# Interface changes in a minibinder against a Clostridium acyl carrier-related protein

The binder covered a largely helical surface of the target, where a hydrophobic patch was bordered by loops and by polar and charged side chains. The target was a peptide maturation system acyl carrier-related protein from Clostridium, or possibly one domain of it, and the binder was a 94-residue miniprotein.

Target sequence: MIEIKEILKEIFKNRFQIDFDKMNEIAMNKQLLGLEIGMSPNDLVYLLFDIEKEFKINVPKEEIAKGNFCTFNNIFKIISNEI

Starting binder: SLSREERLKLYEEFLKYARKELRAKAREKKAGDMSDEESAKKADNLLNLFLKQGIDAMDPESREIAVEALKKQAEEMGPDGGDLKALIEKIESR

This is the structural model for those sequences.
Amino acid sequence: MIEIKEILKEIFKNRFQIDFDKMNEIAMNKQLLGLEIGMSPNDLVYLLFDIEKEFKINVPKEEIAKGNFCTFNNIFKIISNEI
Amino acid sequence: SLSREERLKLYEEFLKYARKELRAKAREKKAGDMSDEESAKKADNLLNLFLKQGIDAMDPESREIAVEALKKQAEEMGPDGGDLKALIEKIESR
Repeated sequence: MIEIKEILKEIFKNRFQIDFDKMNEIAMNKQLLGLEIGMSPNDLVYLLFDIEKEFKINVPKEEIAKGNFCTFNNIFKIISNEI
Repeated sequence: SLSREERLKLYEEFLKYARKELRAKAREKKAGDMSDEESAKKADNLLNLFLKQGIDAMDPESREIAVEALKKQAEEMGPDGGDLKALIEKIESR
């Protein structure tokens, strides 16, 4: 069974050229929209679509409205709660 | 380095591109019984939420530029810009 975290890393690597395996663990808690990671708001929408398709889930609108779709680790938590 | 005016223009162009592309992508993925207008509104709402998330994290100068660009987009959208105008008011009230 393929681990959720590894699938999520592949999405970031393949679509956004962000390789969390080459980063330290602190990067997984950095804001994706921050300068260090450098994603844009439209990148987050693409990421959301990829995640919903890949994991066959619907991310709750409440999580997005609260701003919780914000870091690798937060997104991993959201996915884990919805599987 | 970029002047304020150049930064504003780049953000304006980003917004036009992002909204157009996300509406198109959402239309491709929409449920078969959803209208194109419903799909576009959902795409707009998702983009607006992530725009607010990004703007709330910006330094004050960058935030002012982004808000100015958003106001211009809201005016260009006419009646369709009402949700965006409401969002801008929330951003500026904080």

Binder helix 1 ran past target S40, N42, Y46 and F49, while helix 2 covered target P41, L44, V45, L48, I64 and F69. All structures and binding effects described here were computed, and experiments would be needed to confirm them.

## 1. F50N

Binder F50, on helix 2, sat among target P41, L44, V45, I64 and F69. The prediction for F50N was that binding went down. The mutant could not be placed reliably on the target, but a small polar amide was probably a poor partner for such hydrophobic surroundings. The starting design remained the running best.

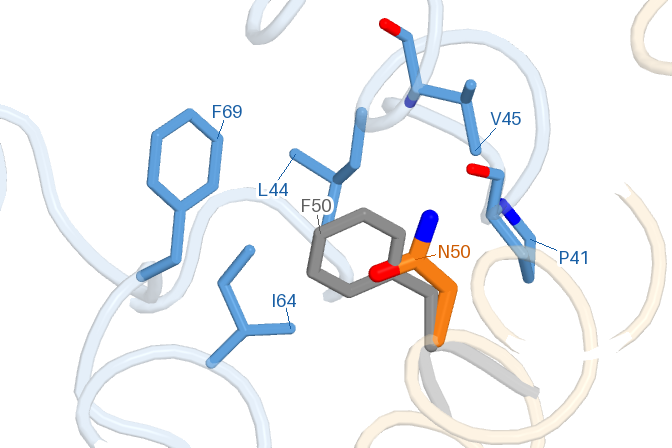
F50N overlaid on the earlier pose near target P41, L44, V45, I64 and F69, with the old side chain gray, the new one orange and target residues blue. In every panel, a dashed line is a polar contact in that particular model; some don't hold up in repeat predictions, and the text doesn't count them.

## 2. F50W

The same phenylalanine, lodged in the target's hydrophobic patch, became tryptophan. The computed verdict on F50W was that binding worsened greatly. No dependable pose emerged. The larger indole may have fitted the patch badly, and F50 was retained.

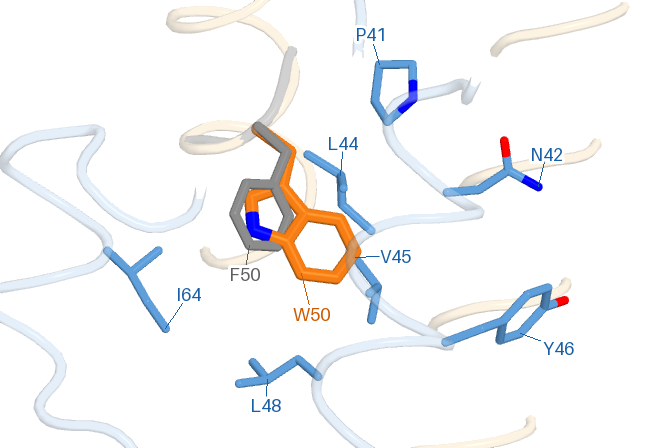
F50W overlaid on the earlier pose, with target residues including P41, L44, V45 and I64.

## 3. K25R and L46M

Binder K25, on helix 1, lay against target Y46 and F49, and binder L46, on helix 2, against target L48 and F49. Modelling placed K25R with L46M far below the running best. The binding geometry was uncertain, and neither change could be blamed individually. Both were dropped.

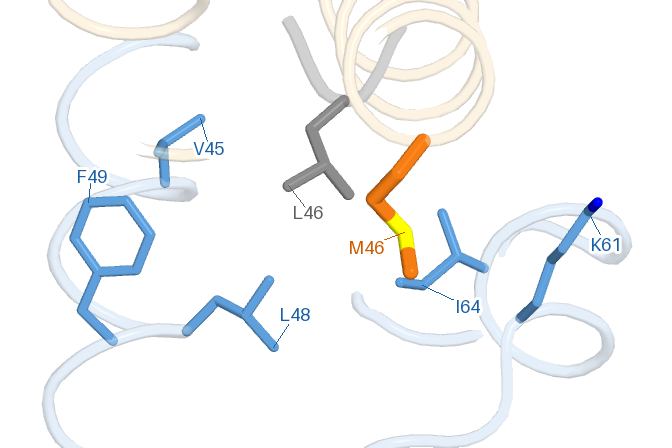
L46M beside target V45, L48, F49, K61 and I64.

## 4. K25Y

This mutant changed only binder K25, the lysine resting on target Y46 and F49. Against the running best, K25Y was predicted to bind much more strongly. The tyrosine kept those aromatic neighbours and added a hydrogen bond to target R15. Its ring plausibly offered a broader, firmer packing surface, and it also removed a positive charge near the arginine.

Elsewhere, binder K42 formed a salt bridge with target E52 and binder L49 met target K61, although binder K29 approached the similarly charged target K53. This mutant became the running best.

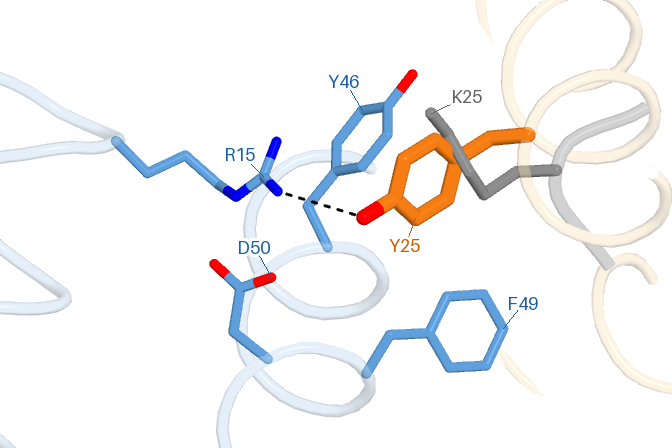
K25Y with target R15, Y46, F49 and D50.

## 5. E21F and A26L

On helix 1, binder E21 touched and hydrogen-bonded to target Y46, while binder A26 contacted target F49. The call for E21F with A26L was a steep fall in predicted binding. F21 only grazed Y46, and L26 stayed on F49. The bond from binder Y25 to target R15 disappeared, as did the salt bridge from binder K42 to target E52. The pair, which was discarded, seemed to sacrifice polar contacts for little extra packing.

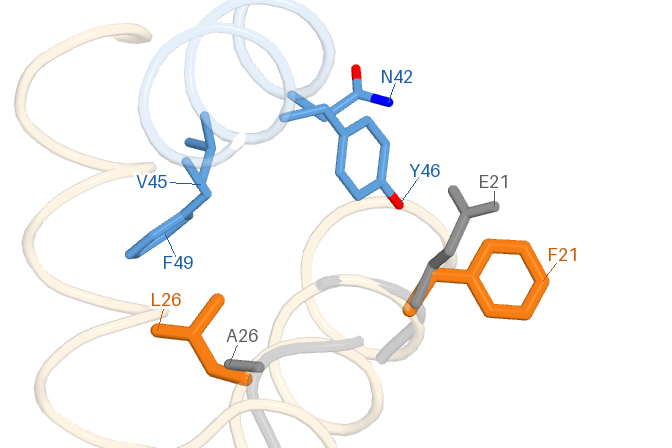
E21F and A26L near target N42, V45, Y46 and F49.

## 6. L22M and F50Y

Binder L22, on helix 1, touched target N42, V45 and Y46, and binder F50 occupied the hydrophobic patch. With L22M and F50Y, computed binding worsened sharply. There was no trustworthy pose from which to read contacts. Burying a hydroxyl at position 50 could have been costly, though the methionine's share was unknown. Neither change was kept.

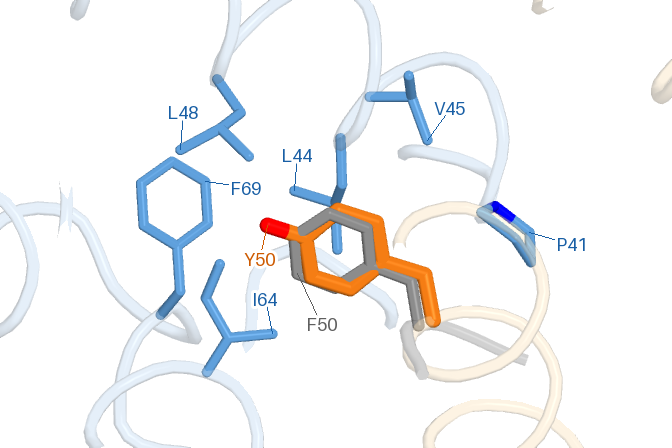
F50Y among target P41, L44, V45, L48, I64 and F69.

## 7. L22A and K42H

Binder L22 spanned target N42, V45 and Y46, while binder K42, on helix 2, leaned on target F49 and paired with target E52. The prediction put L22A with K42H above the running best. A22 touched only V45, and H42 kept F49 without the salt bridge. Binder Y25 gained packing against target R15 and a hydrogen bond to target D50, whereas binder E21 lost its hold on target Y46.

The smaller residue at position 22 may have let helix 1 settle around Y25, but the two changes were not separated. Both were carried forward.

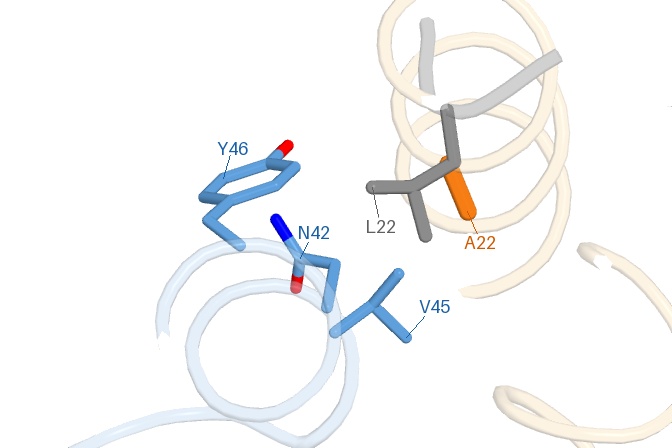
L22A facing target N42, V45 and Y46.

## 8. F14I and Y25I

Binder F14, on helix 1, rested on target S40 and P41. Binder Y25 lay against target R15, Y46 and F49 and hydrogen-bonded to R15 and D50. Relative to the running best, F14I with Y25I was predicted to be far weaker. The pose was unresolved, but isoleucine could supply neither a flat ring nor side-chain hydrogen bonds, which likely mattered. Both aromatics stayed.

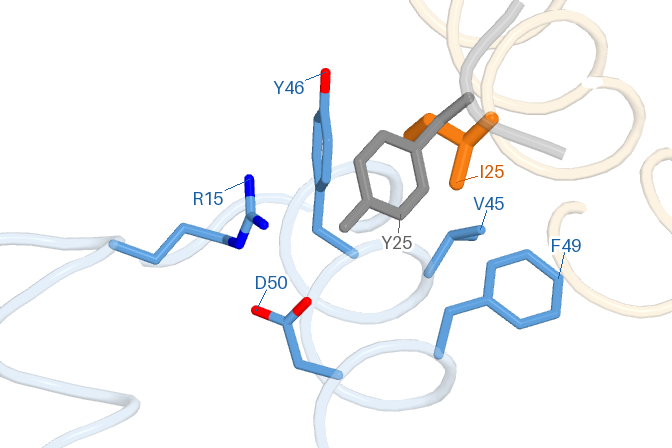
Y25I with target R15, V45, Y46, F49 and D50.

## 9. F14Y and G54M

Binder F14 contacted target S40 and P41, and binder G54, on helix 2, scarcely reached target L33. For F14Y with G54M, predicted binding went up. Y14 kept the old contacts, packed against target N42 and hydrogen-bonded to both its side chain and its backbone. M54 met target P41, while binder K29 moved near the positive target R15.

The new hydrogen bonds, the added hydrophobic cover or both could explain the gain. This mutant became the running best.

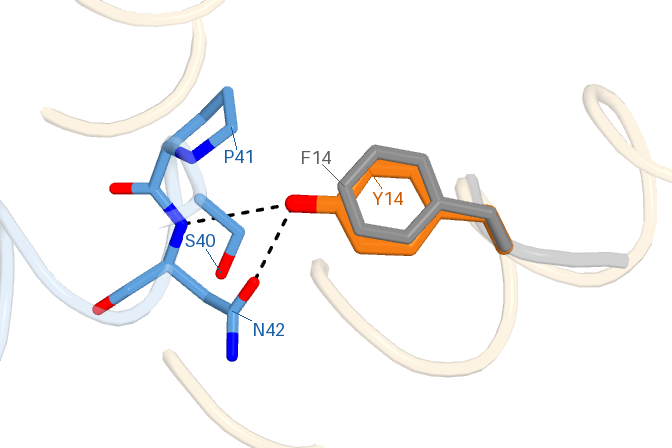
F14Y next to target S40, P41 and N42.

## 10. M54L

Binder M54, which lay on target P41, became leucine. The computed verdict on M54L was that binding held about steady. L54 reached target L33 as well as P41, suggesting that either hydrophobic side chain could serve at this edge. M54 was retained.

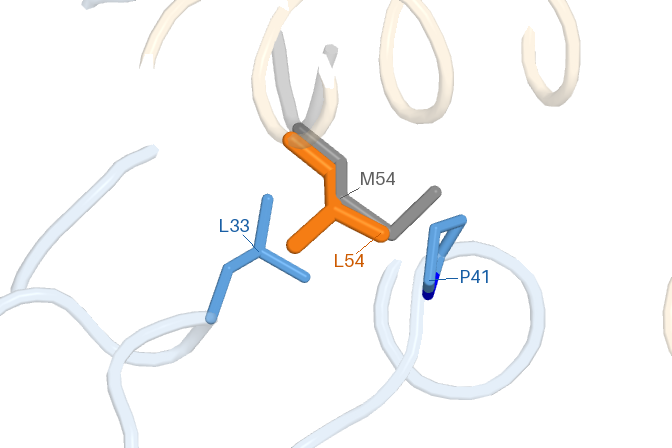
M54L beside target L33 and P41.

## 11. L49P and F50M

Binder L49 touched target I64 and A65, next to binder F50 in the hydrophobic patch. Modelling ranked L49P with F50M below the running best. M50 reached the same residues as phenylalanine, but P49 kept only I64, and binder Y14 lost its bond to the target N42 backbone. Proline may have strained helix 2, or flexible methionine may have packed less firmly than a ring. The pair was set aside.

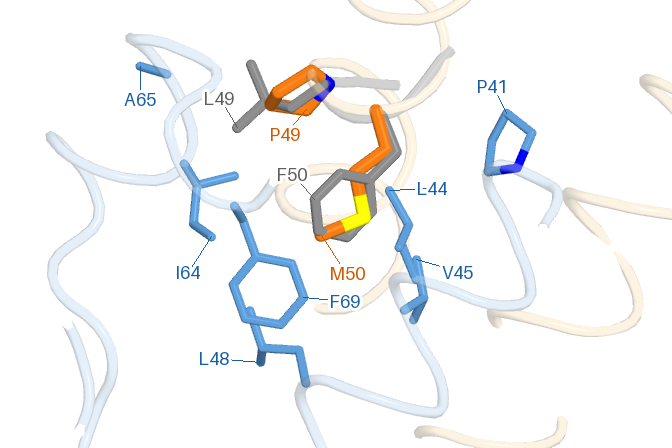
L49P and F50M with target residues including P41, V45, I64, A65 and F69.

## 12. F50Y

Here the sole change added a hydroxyl to binder F50, which contacted target P41, L44, V45, I64 and F69. Compared with the running best, F50Y was computed to be much weaker. Y50 lost I64 and F69, and binder Y14 lost packing on target S40 and N42, along with its bond to the N42 backbone. The patch probably could not accommodate the polar group without shifting the binder. F50 stayed.

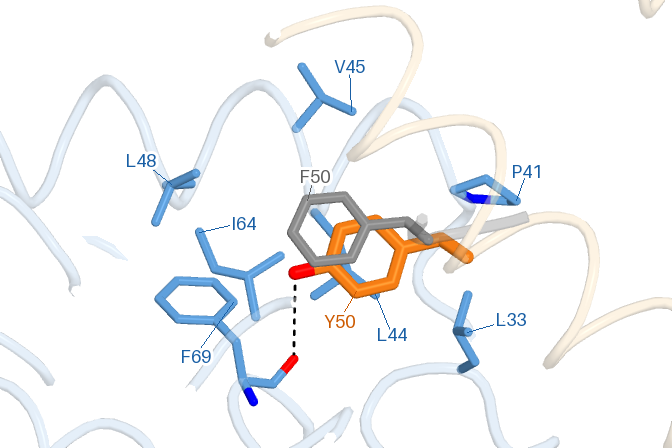
F50Y near target L33, P41, L44, V45, L48, I64 and F69.

## 13. Y14S and Y17A

On helix 1, binder Y14 engaged target S40, P41 and N42, while binder Y17 merely brushed N42. The call for Y14S with Y17A was a drop in expected binding. S14 made no lasting contact, A17 remained marginal, and binder A22 came away from target V45. Serine was probably too short to place its hydroxyl where tyrosine had, although Y17A may have contributed. Neither was adopted.

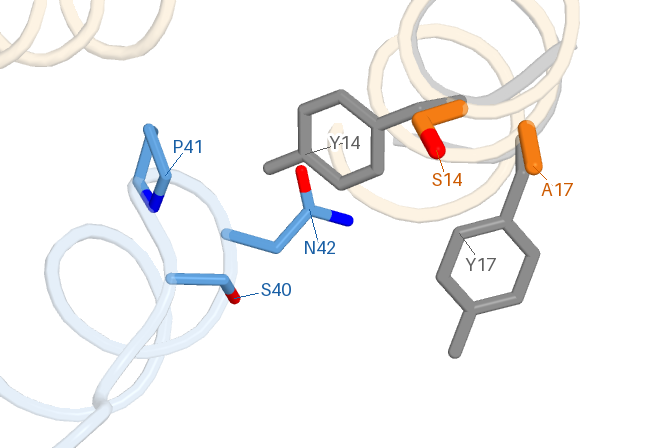
Y14S and Y17A opposite target S40, P41 and N42.

## 14. E21A and K29N

Binder E21 now only skimmed target Y46, and binder K29, on helix 1, sat near the positive target R15 and K53. With E21A and K29N, modelled binding was essentially steady. A21 lightly touched Y46, and N29 grazed target F49 and K53. Removing the like-charge pairing brought no net benefit, perhaps because both positions were peripheral. The running best was unchanged.

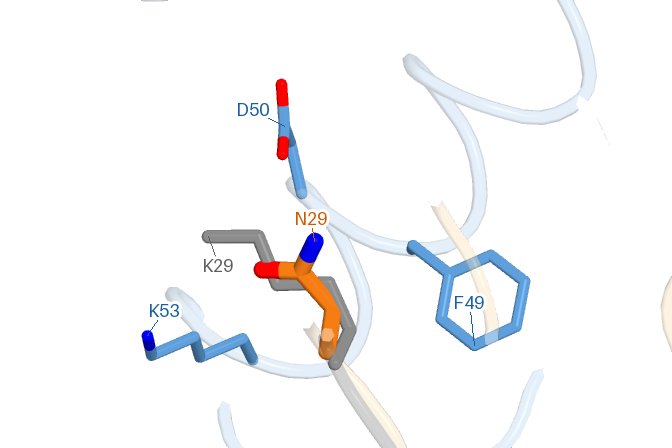
K29N near target F49, D50 and K53.

## 15. Y25E and L49S

Binder Y25 bonded to target R15 and D50 while resting on Y46 and F49, and binder L49 covered target I64 and A65. The prediction placed Y25E with L49S roughly level with the running best. E25 kept the aromatic contacts and formed a salt bridge with R15, despite lying near the negative D50. S49 hardly reached I64, while binder E21 regained its hydrogen bond to target Y46. New polar contacts may have offset lost packing. Y25 and L49 were retained.

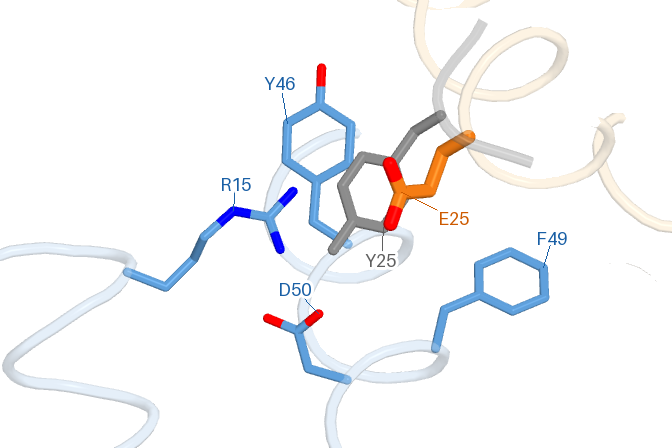
Y25E with target R15, Y46, F49 and D50.

## 16. Y14T and F50W

Binder Y14 hydrogen-bonded to target N42, and binder F50 filled the hydrophobic patch. Against the running best, Y14T with F50W was predicted to be far weaker. T14 had no persistent target contact. W50 reached target L33 and L48 but lost I64, and binder L47 and L49 parted from target V45 and A65, respectively. Crowding by the indole and the lost Y14 contacts were both plausible causes. The pair was rejected.

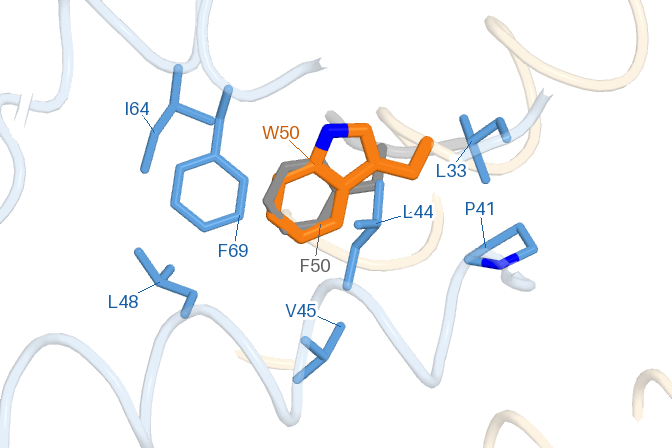
F50W among target L33, P41, L44, V45, L48, I64 and F69.

## The best design and what the predictions favored

Mutant 9 was the best overall, with predicted binding far above that of the start. It carried F14Y, L22A, K25Y, K42H and G54M, and its interface was modelled with confidence.

Final binder: SLSREERLKLYEEYLKYARKEARAYAREKKAGDMSDEESAKHADNLLNLFLKQMIDAMDPESREIAVEALKKQAEEMGPDGGDLKALIEKIESR

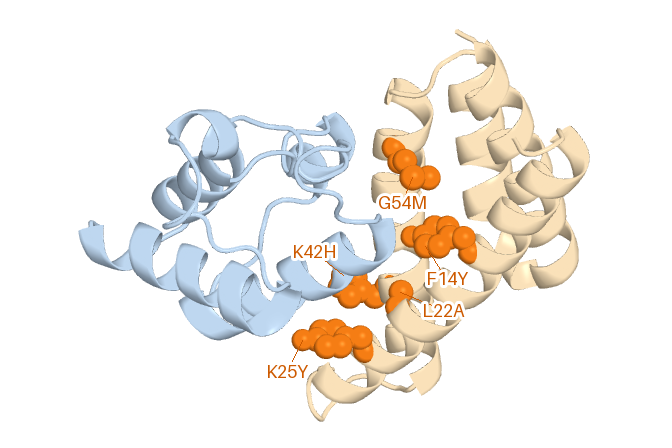
The final complex, with the target pale blue, the binder pale orange and side chains that differ from the start as orange spheres.

The predictions favored phenylalanine at binder position 50, set into the patch formed by target P41, L44, V45, I64 and F69 and flanked by the leucines of helix 2. Methionine and leucine served about equally at position 54.

On helix 1, they favored tyrosine at position 25, packed on target Y46 and F49 and hydrogen-bonded to R15 and D50. Glutamate, which also engaged R15, was tolerated there alongside L49S. Tyrosine at 14, reaching target N42, and a small alanine at 22 were also favored, although each was supported only by paired changes.

The predictions argued against asparagine, tyrosine or tryptophan at binder position 50. With less certainty, because the changes came in pairs, they also disfavored short side chains at 14, added hydrophobic bulk at 21 and 26, and proline at 49 within helix 2.